The binder covers a patch of a bacterial SnoaL-like domain-containing protein where a helix lies beside a strand. The helix presents a mix of charged and hydrophobic side chains, while the strand offers backbone groups for hydrogen bonding.

Target sequence: MSEASREIVLNAWKTFASHDAVQIEPVFTEDAEWLAPPGNATALALDCPSHMIGRTAIAGFLANDFGRLFVADVEVTFRGIHATDDLVVIEETMRSTLPGGGHYENDYCLVFELRDGLIHRVREYMDTSRAHRMVFGAGGI

Starting design, a 65-residue minibinder: PSREVGKITATGDFDEVLEKMSEAEEFLDENGYRIISIILHRNLSTDFAELEIEFEDADDDDDDR

Here is the predicted structure of the unmutated complex.
């Protein structure tokens, strides 16, 4: 049960690095939603919504928009993976190179809600102050 | 120190490291160890991944209870 939920989310993470919306879409329900903090630095820098509705929008962001800000050297460290029957919480640090060569590093907590073996909702939390400082401050974009 | 911390490390692509993580978890549980932490690192550009599991012996305190 909880082991299966963890496997579903970790296998979905494999597709996120593909830059291929066709590979990404099937891990989400058709009407899936991704909720990130309103006004977060990533959404502002990319001119993308912080609340994405539908798997086409989510997959489009992951495949086509993410790499416009996090342009190189993307690394993810999962510091905690916690699963119940239909809920998976991932604590992670992401590192990357920004446009202009600056370094990005931030900590996230992602809550994955599952439905019928697919990701139905992602609730993203992050250090919003650090994200703004790193993206828009000195050495940012 | 009477209670030592053990460490398992593994590298490979992400699929290989996930498989090794599951195998290590099963082995540690079956042999009376308690996992302290699991850290899983992935480089998305190269698909290189690293695993670090810290564990300790779960034995003596349980026997005293």

All structures and outcomes here are computed, with each effect on binding inferred from a model of the complex rather than measured. Each step mutates the best design so far and is compared with it.

Problem: What does L44M do in the loop after the binder's second strand?

Solution: The variant is predicted to bind more tightly, and M44 is carried forward. L44 rests against target A17, V74 and V76 and forms a backbone hydrogen bond with V74. Methionine keeps all of this and also touches target W13, probably because its longer, flexible side chain reaches further into the hydrophobic patch.

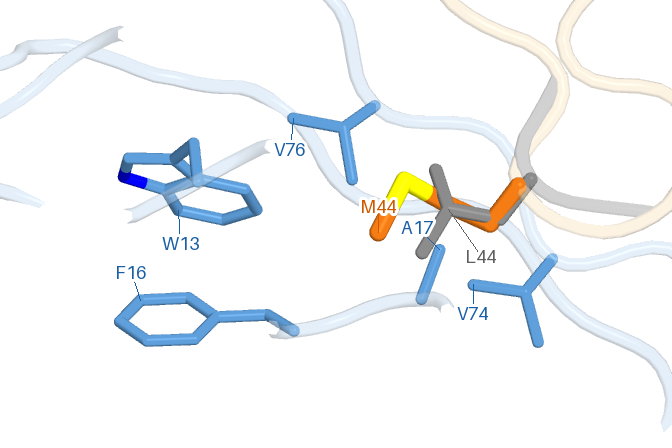
L44M beside target W13, F16, A17, V74 and V76, with the old side chain gray, the new one orange and target residues blue. Only one of the repeated predictions is pictured each time, with dashes for its possible hydrogen bonds; the text goes by what most predictions agree on, which may be fewer bonds.

Problem: How does M44I fare at the same loop position?

Solution: Predicted affinity decreases, so M44 stays. Isoleucine holds on to target A17 and V74 but loses W13 and V76, suggesting that a shorter, branched side chain cannot span the patch. Nearby, binder N43 gains a hydrogen bond to target E75, while binder R42 loses its bond to the backbone of target W13.

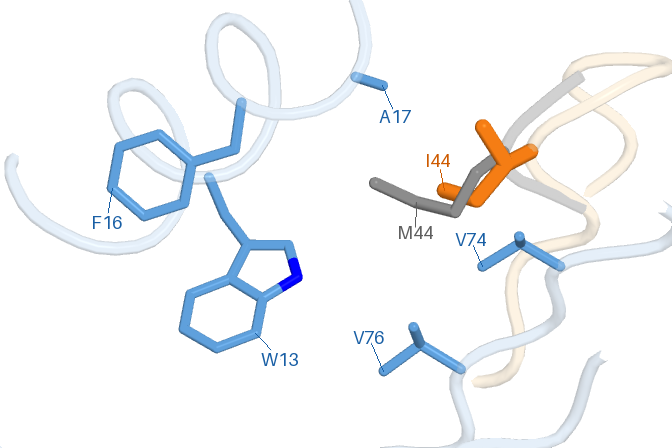
M44I with target W13, F16, A17, V74 and V76.

Problem: What follows from S2N, in a loop at the binder's N-terminus?

Solution: Predicted binding is essentially unchanged, and S2 is retained. Neither serine nor asparagine makes lasting contact with the target, so this polar swap has little to act on.

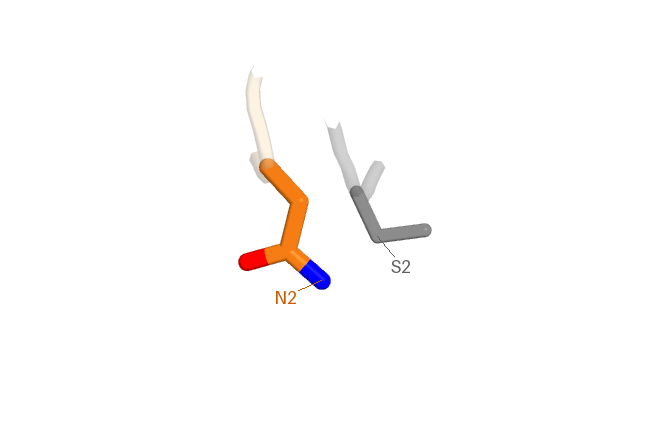
S2N, with no target residue near enough to draw.

Problem: What happens with L40D, on the binder's second strand?

Solution: The variant is expected to be a much weaker binder and is set aside. L40 lies against target F78, and their backbones hydrogen-bond. With aspartate, the model cannot place the binder reliably, so no new contacts can be described. A likely cause is the cost of burying a charge beside an aromatic ring.

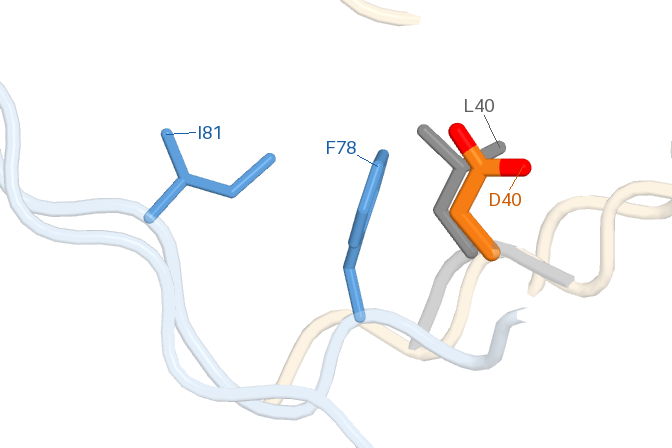
L40D with target F78 and I81.

Problem: What is the effect of F14Y, in the binder's first helix?

Solution: Predicted affinity increases, and Y14 joins the best design so far. F14 sits against target K14 and F78. Tyrosine stays against K14 and gives up F78, but hydrogen-bonds to the backbone of target L10. Its hydroxyl plausibly anchors the ring to the target helix.

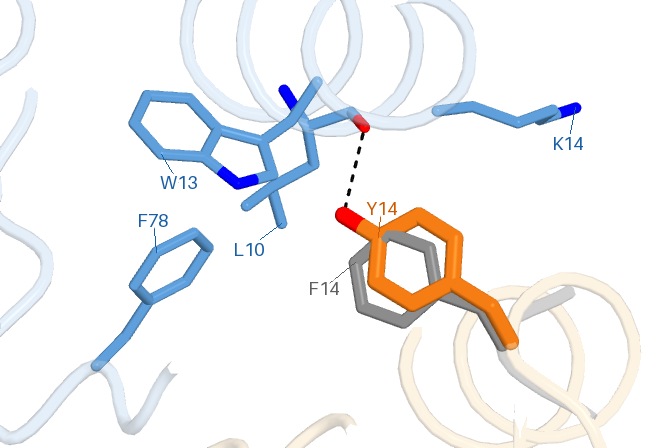
F14Y with target L10, W13, K14 and F78.

Problem: How does E25Q, further along that helix, affect binding?

Solution: The variant is predicted to bind about as well, and E25 stays. Glutamate forms a salt bridge with target R6 but also lies near the negative charge of target E3. Neutral glutamine hydrogen-bonds to R6 instead, so the lost attraction and the relieved repulsion may cancel.

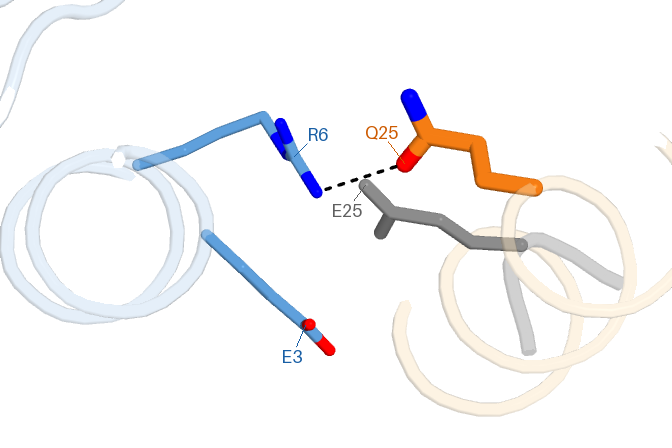
E25Q with target E3 and R6.

Problem: What does L40Q do on the second strand?

Solution: This design is predicted to bind more weakly, so leucine remains. Glutamine preserves both the backbone hydrogen bond and the side-chain contact with target F78, but binder Y14 loses its bond to the backbone of target L10. A polar amide probably suits this hydrophobic spot poorly and may unsettle the tyrosine.

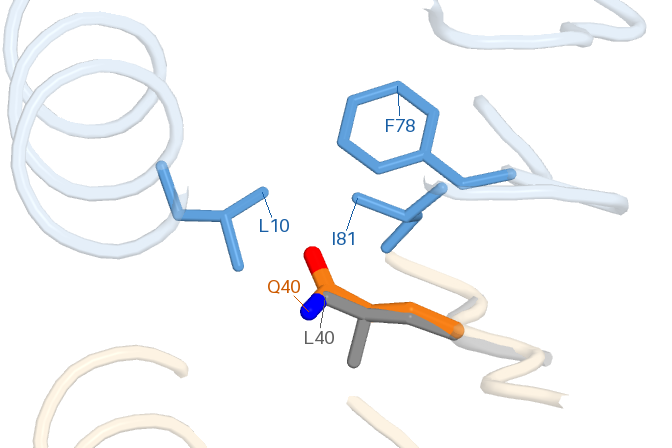
L40Q with target L10, F78 and I81.

Problem: What comes of L18F, in the binder's first helix?

Solution: Predicted affinity decreases sharply, and the mutation is dropped. L18 nestles against target L10, whereas the phenylalanine variant has no dependable modelled arrangement on the target. The larger, rigid ring may not fit between the helices, though that remains a guess.

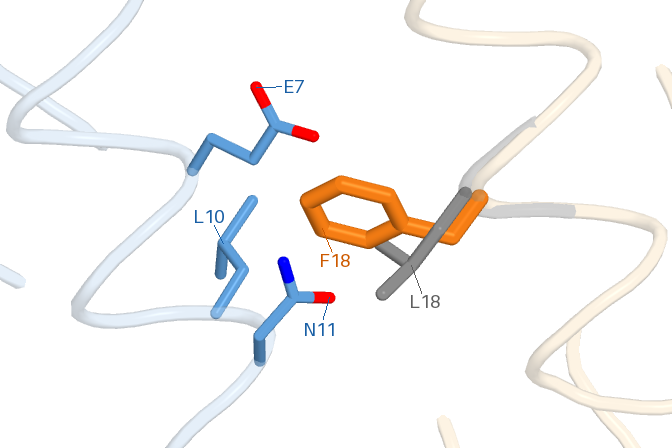
L18F, overlaid on the earlier design's pose, with target E7, L10 and N11.

Problem: How does S22K fare, one helical turn further on?

Solution: The variant is expected to be a stronger binder, and K22 is carried forward. Serine has no consistent partner on the target. Lysine is long and positively charged, and it forms a salt bridge with target E7, which probably accounts for the gain.

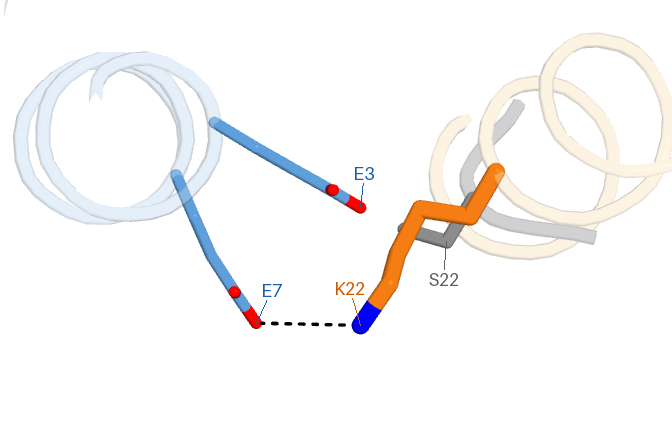
S22K with target E3 and E7.

Problem: What happens when Y14F restores the starting residue in the first helix?

Solution: Predicted affinity decreases, so Y14 is kept. Phenylalanine still touches target K14 and regains F78, but loses both the packing against target L10 and the hydrogen bond to its backbone. This mirrors the F14Y step and supports a role for the hydroxyl.

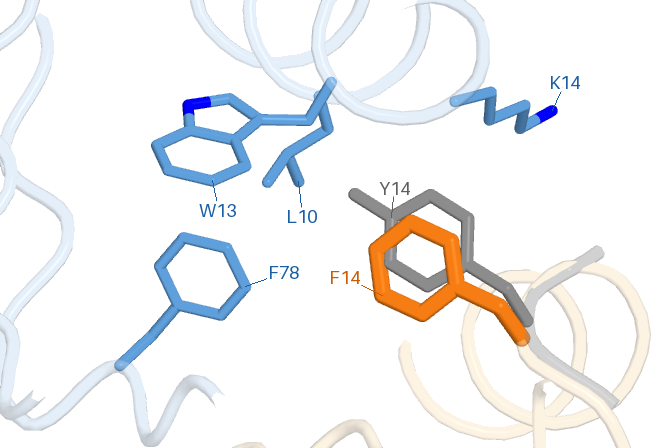
Y14F with target L10, W13, K14 and F78.

Problem: What is the effect of K22R, in the same helix?

Solution: Predicted affinity holds steady, and lysine stays. Arginine makes the same salt bridge with target E7, suggesting that either long, positive side chain serves here.

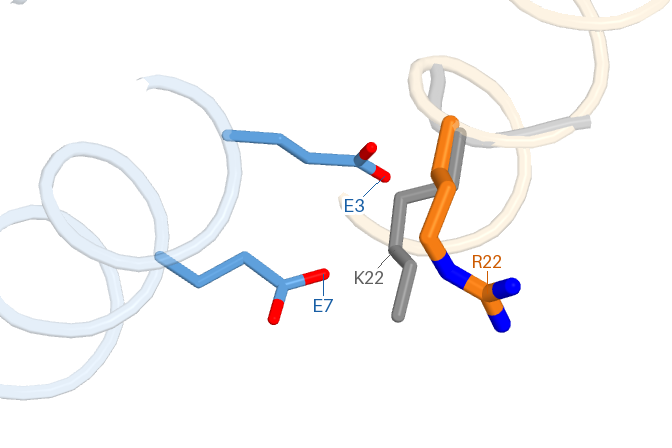
K22R with target E3 and E7.

Problem: What follows from H41L, on the binder's second strand?

Solution: The variant is expected to be a comparable binder, and H41 is retained. Histidine leans on target E75 and hydrogen-bonds to target T77. Leucine keeps the E75 contact but cannot make that bond, and binder N43 stops touching E75. These particular contacts appear to contribute little.

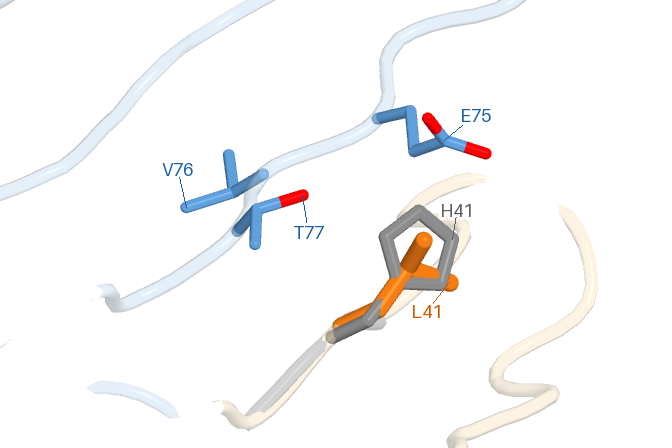
H41L with target E75, V76 and T77.

Problem: How does L40M fare, one residue earlier?

Solution: Predicted binding is about the same, so L40 stays. Methionine keeps the backbone hydrogen bond and the packing with target F78. Read alongside the aspartate and glutamine steps, this suggests that the position needs a hydrophobic side chain, with some freedom in shape.

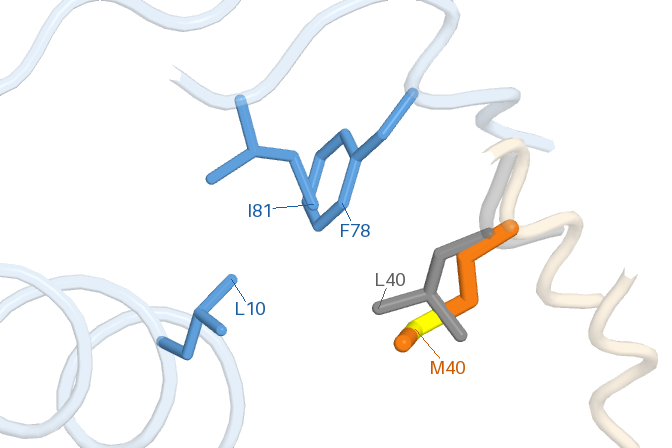
L40M with target L10, F78 and I81.

Problem: What does E25D do in the first helix?

Solution: There is no clear change in predicted affinity, and E25 remains. The shorter aspartate still forms a salt bridge with target R6. Elsewhere, binder M21 and I38 come against target R6 and binder L40 against target L10, while binder R42 loses its hydrogen bond to the backbone of target W13. These shifts seem to balance out.

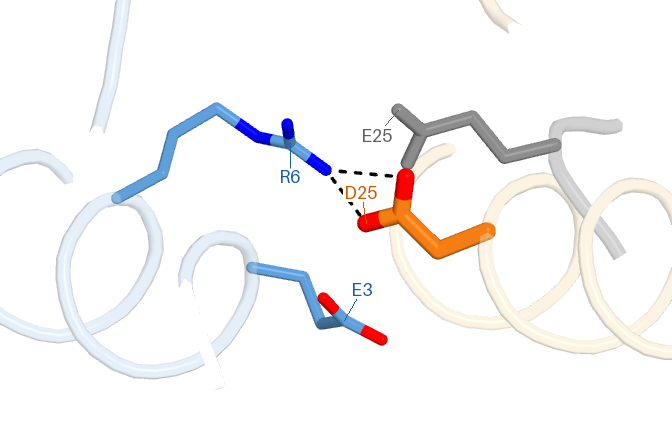
E25D with target E3 and R6.

Problem: What comes of I39E, on the second strand?

Solution: The variant is predicted to bind about as tightly, so I39 stays. Isoleucine only grazes target T77, F78 and R79, while glutamate forms a salt bridge with R79. The new pair may give little because charged groups must shed some of their bound water to meet.

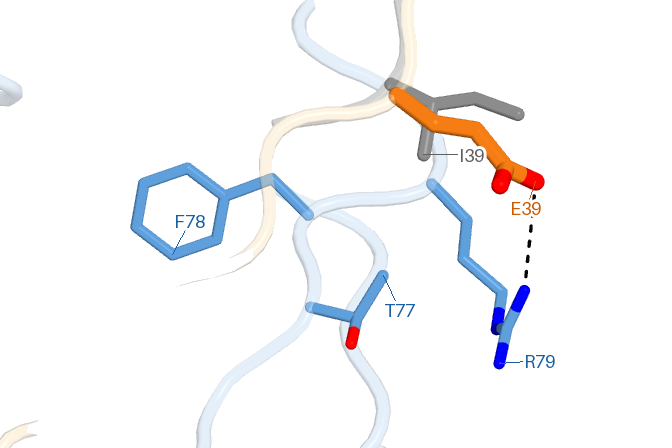
I39E with target T77, F78 and R79.

Problem: What is the effect of D15S, in the first helix?

Solution: This design is predicted to bind more tightly, and S15 is carried forward. Aspartate lies against target K14 and forms a salt bridge with it, whereas serine only brushes that lysine. The contacts do not explain the gain, but they do show that the modelled salt bridge is dispensable.

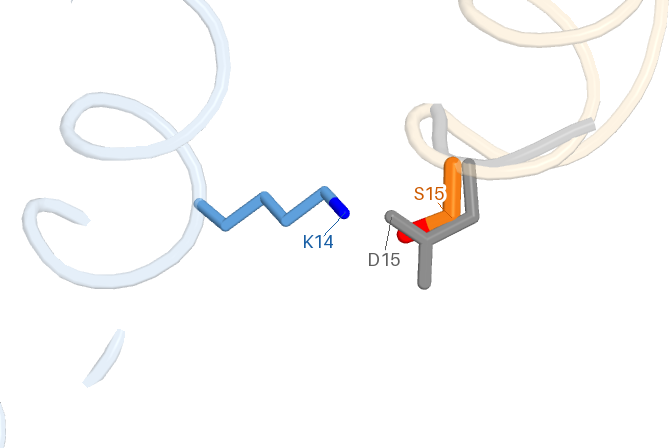
D15S with target K14.

Problem: What happens with Y14W, at the neighboring position?

Solution: The variant is expected to be a weaker binder, so tyrosine stays. Like tyrosine, tryptophan hydrogen-bonds to the backbone of target L10 and packs against target L10, W13 and K14. It also reaches target F78, while binder M21 meets target R6 and binder L40 meets target L10. The added contacts leave the loss unexplained, although the bulkier ring may fit less comfortably.

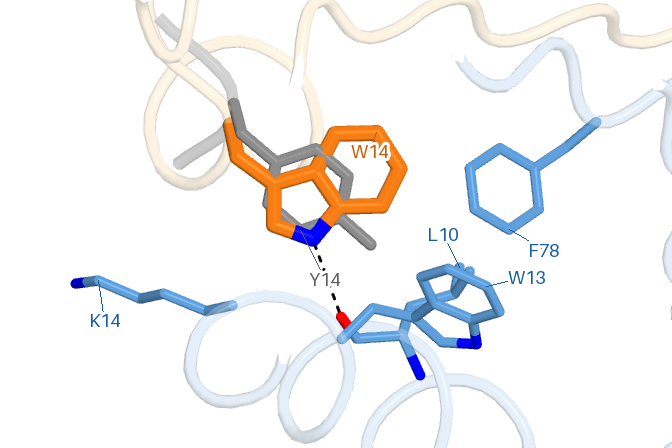
Y14W with target L10, W13, K14 and F78.

The best design overall combines L44M, F14Y, S22K and D15S. It is predicted to bind much more tightly than the starting design, and its interface is modelled with confidence.

Final sequence: PSREVGKITATGDYSEVLEKMKEAEEFLDENGYRIISIILHRNMSTDFAELEIEFEDADDDDDDR

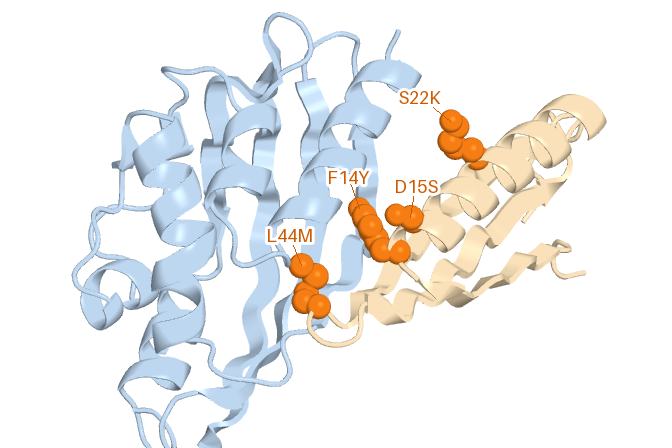
The whole final complex, with the target pale blue, the binder pale orange and the side chains that differ from the start as orange spheres.

Against this target, the predictions favor a binder that pairs with the exposed strand and covers the hydrophobic surface beside it. Binder L40, R42 and M44 make backbone hydrogen bonds with target F78, V76 and V74, respectively. Position 40 does best with a hydrophobic side chain, leucine or methionine. Position 44 favors methionine, which reaches target W13, over leucine or isoleucine.

Facing the target helix, the predictions favor tyrosine at binder position 14, where a moderately sized ring can also hydrogen-bond to the backbone of target L10. They also prefer leucine at 18, serine over aspartate at 15, and lysine or arginine at 22, opposite target E7. Binder position 25 pairs with target R6 about equally well as glutamate, aspartate or glutamine, and positions 2, 39 and 41 tolerate the swaps tried.

The models argue against aspartate or glutamine at binder position 40, phenylalanine at 18, and phenylalanine or tryptophan at 14. Extra packing or another salt bridge does not by itself guarantee higher predicted affinity.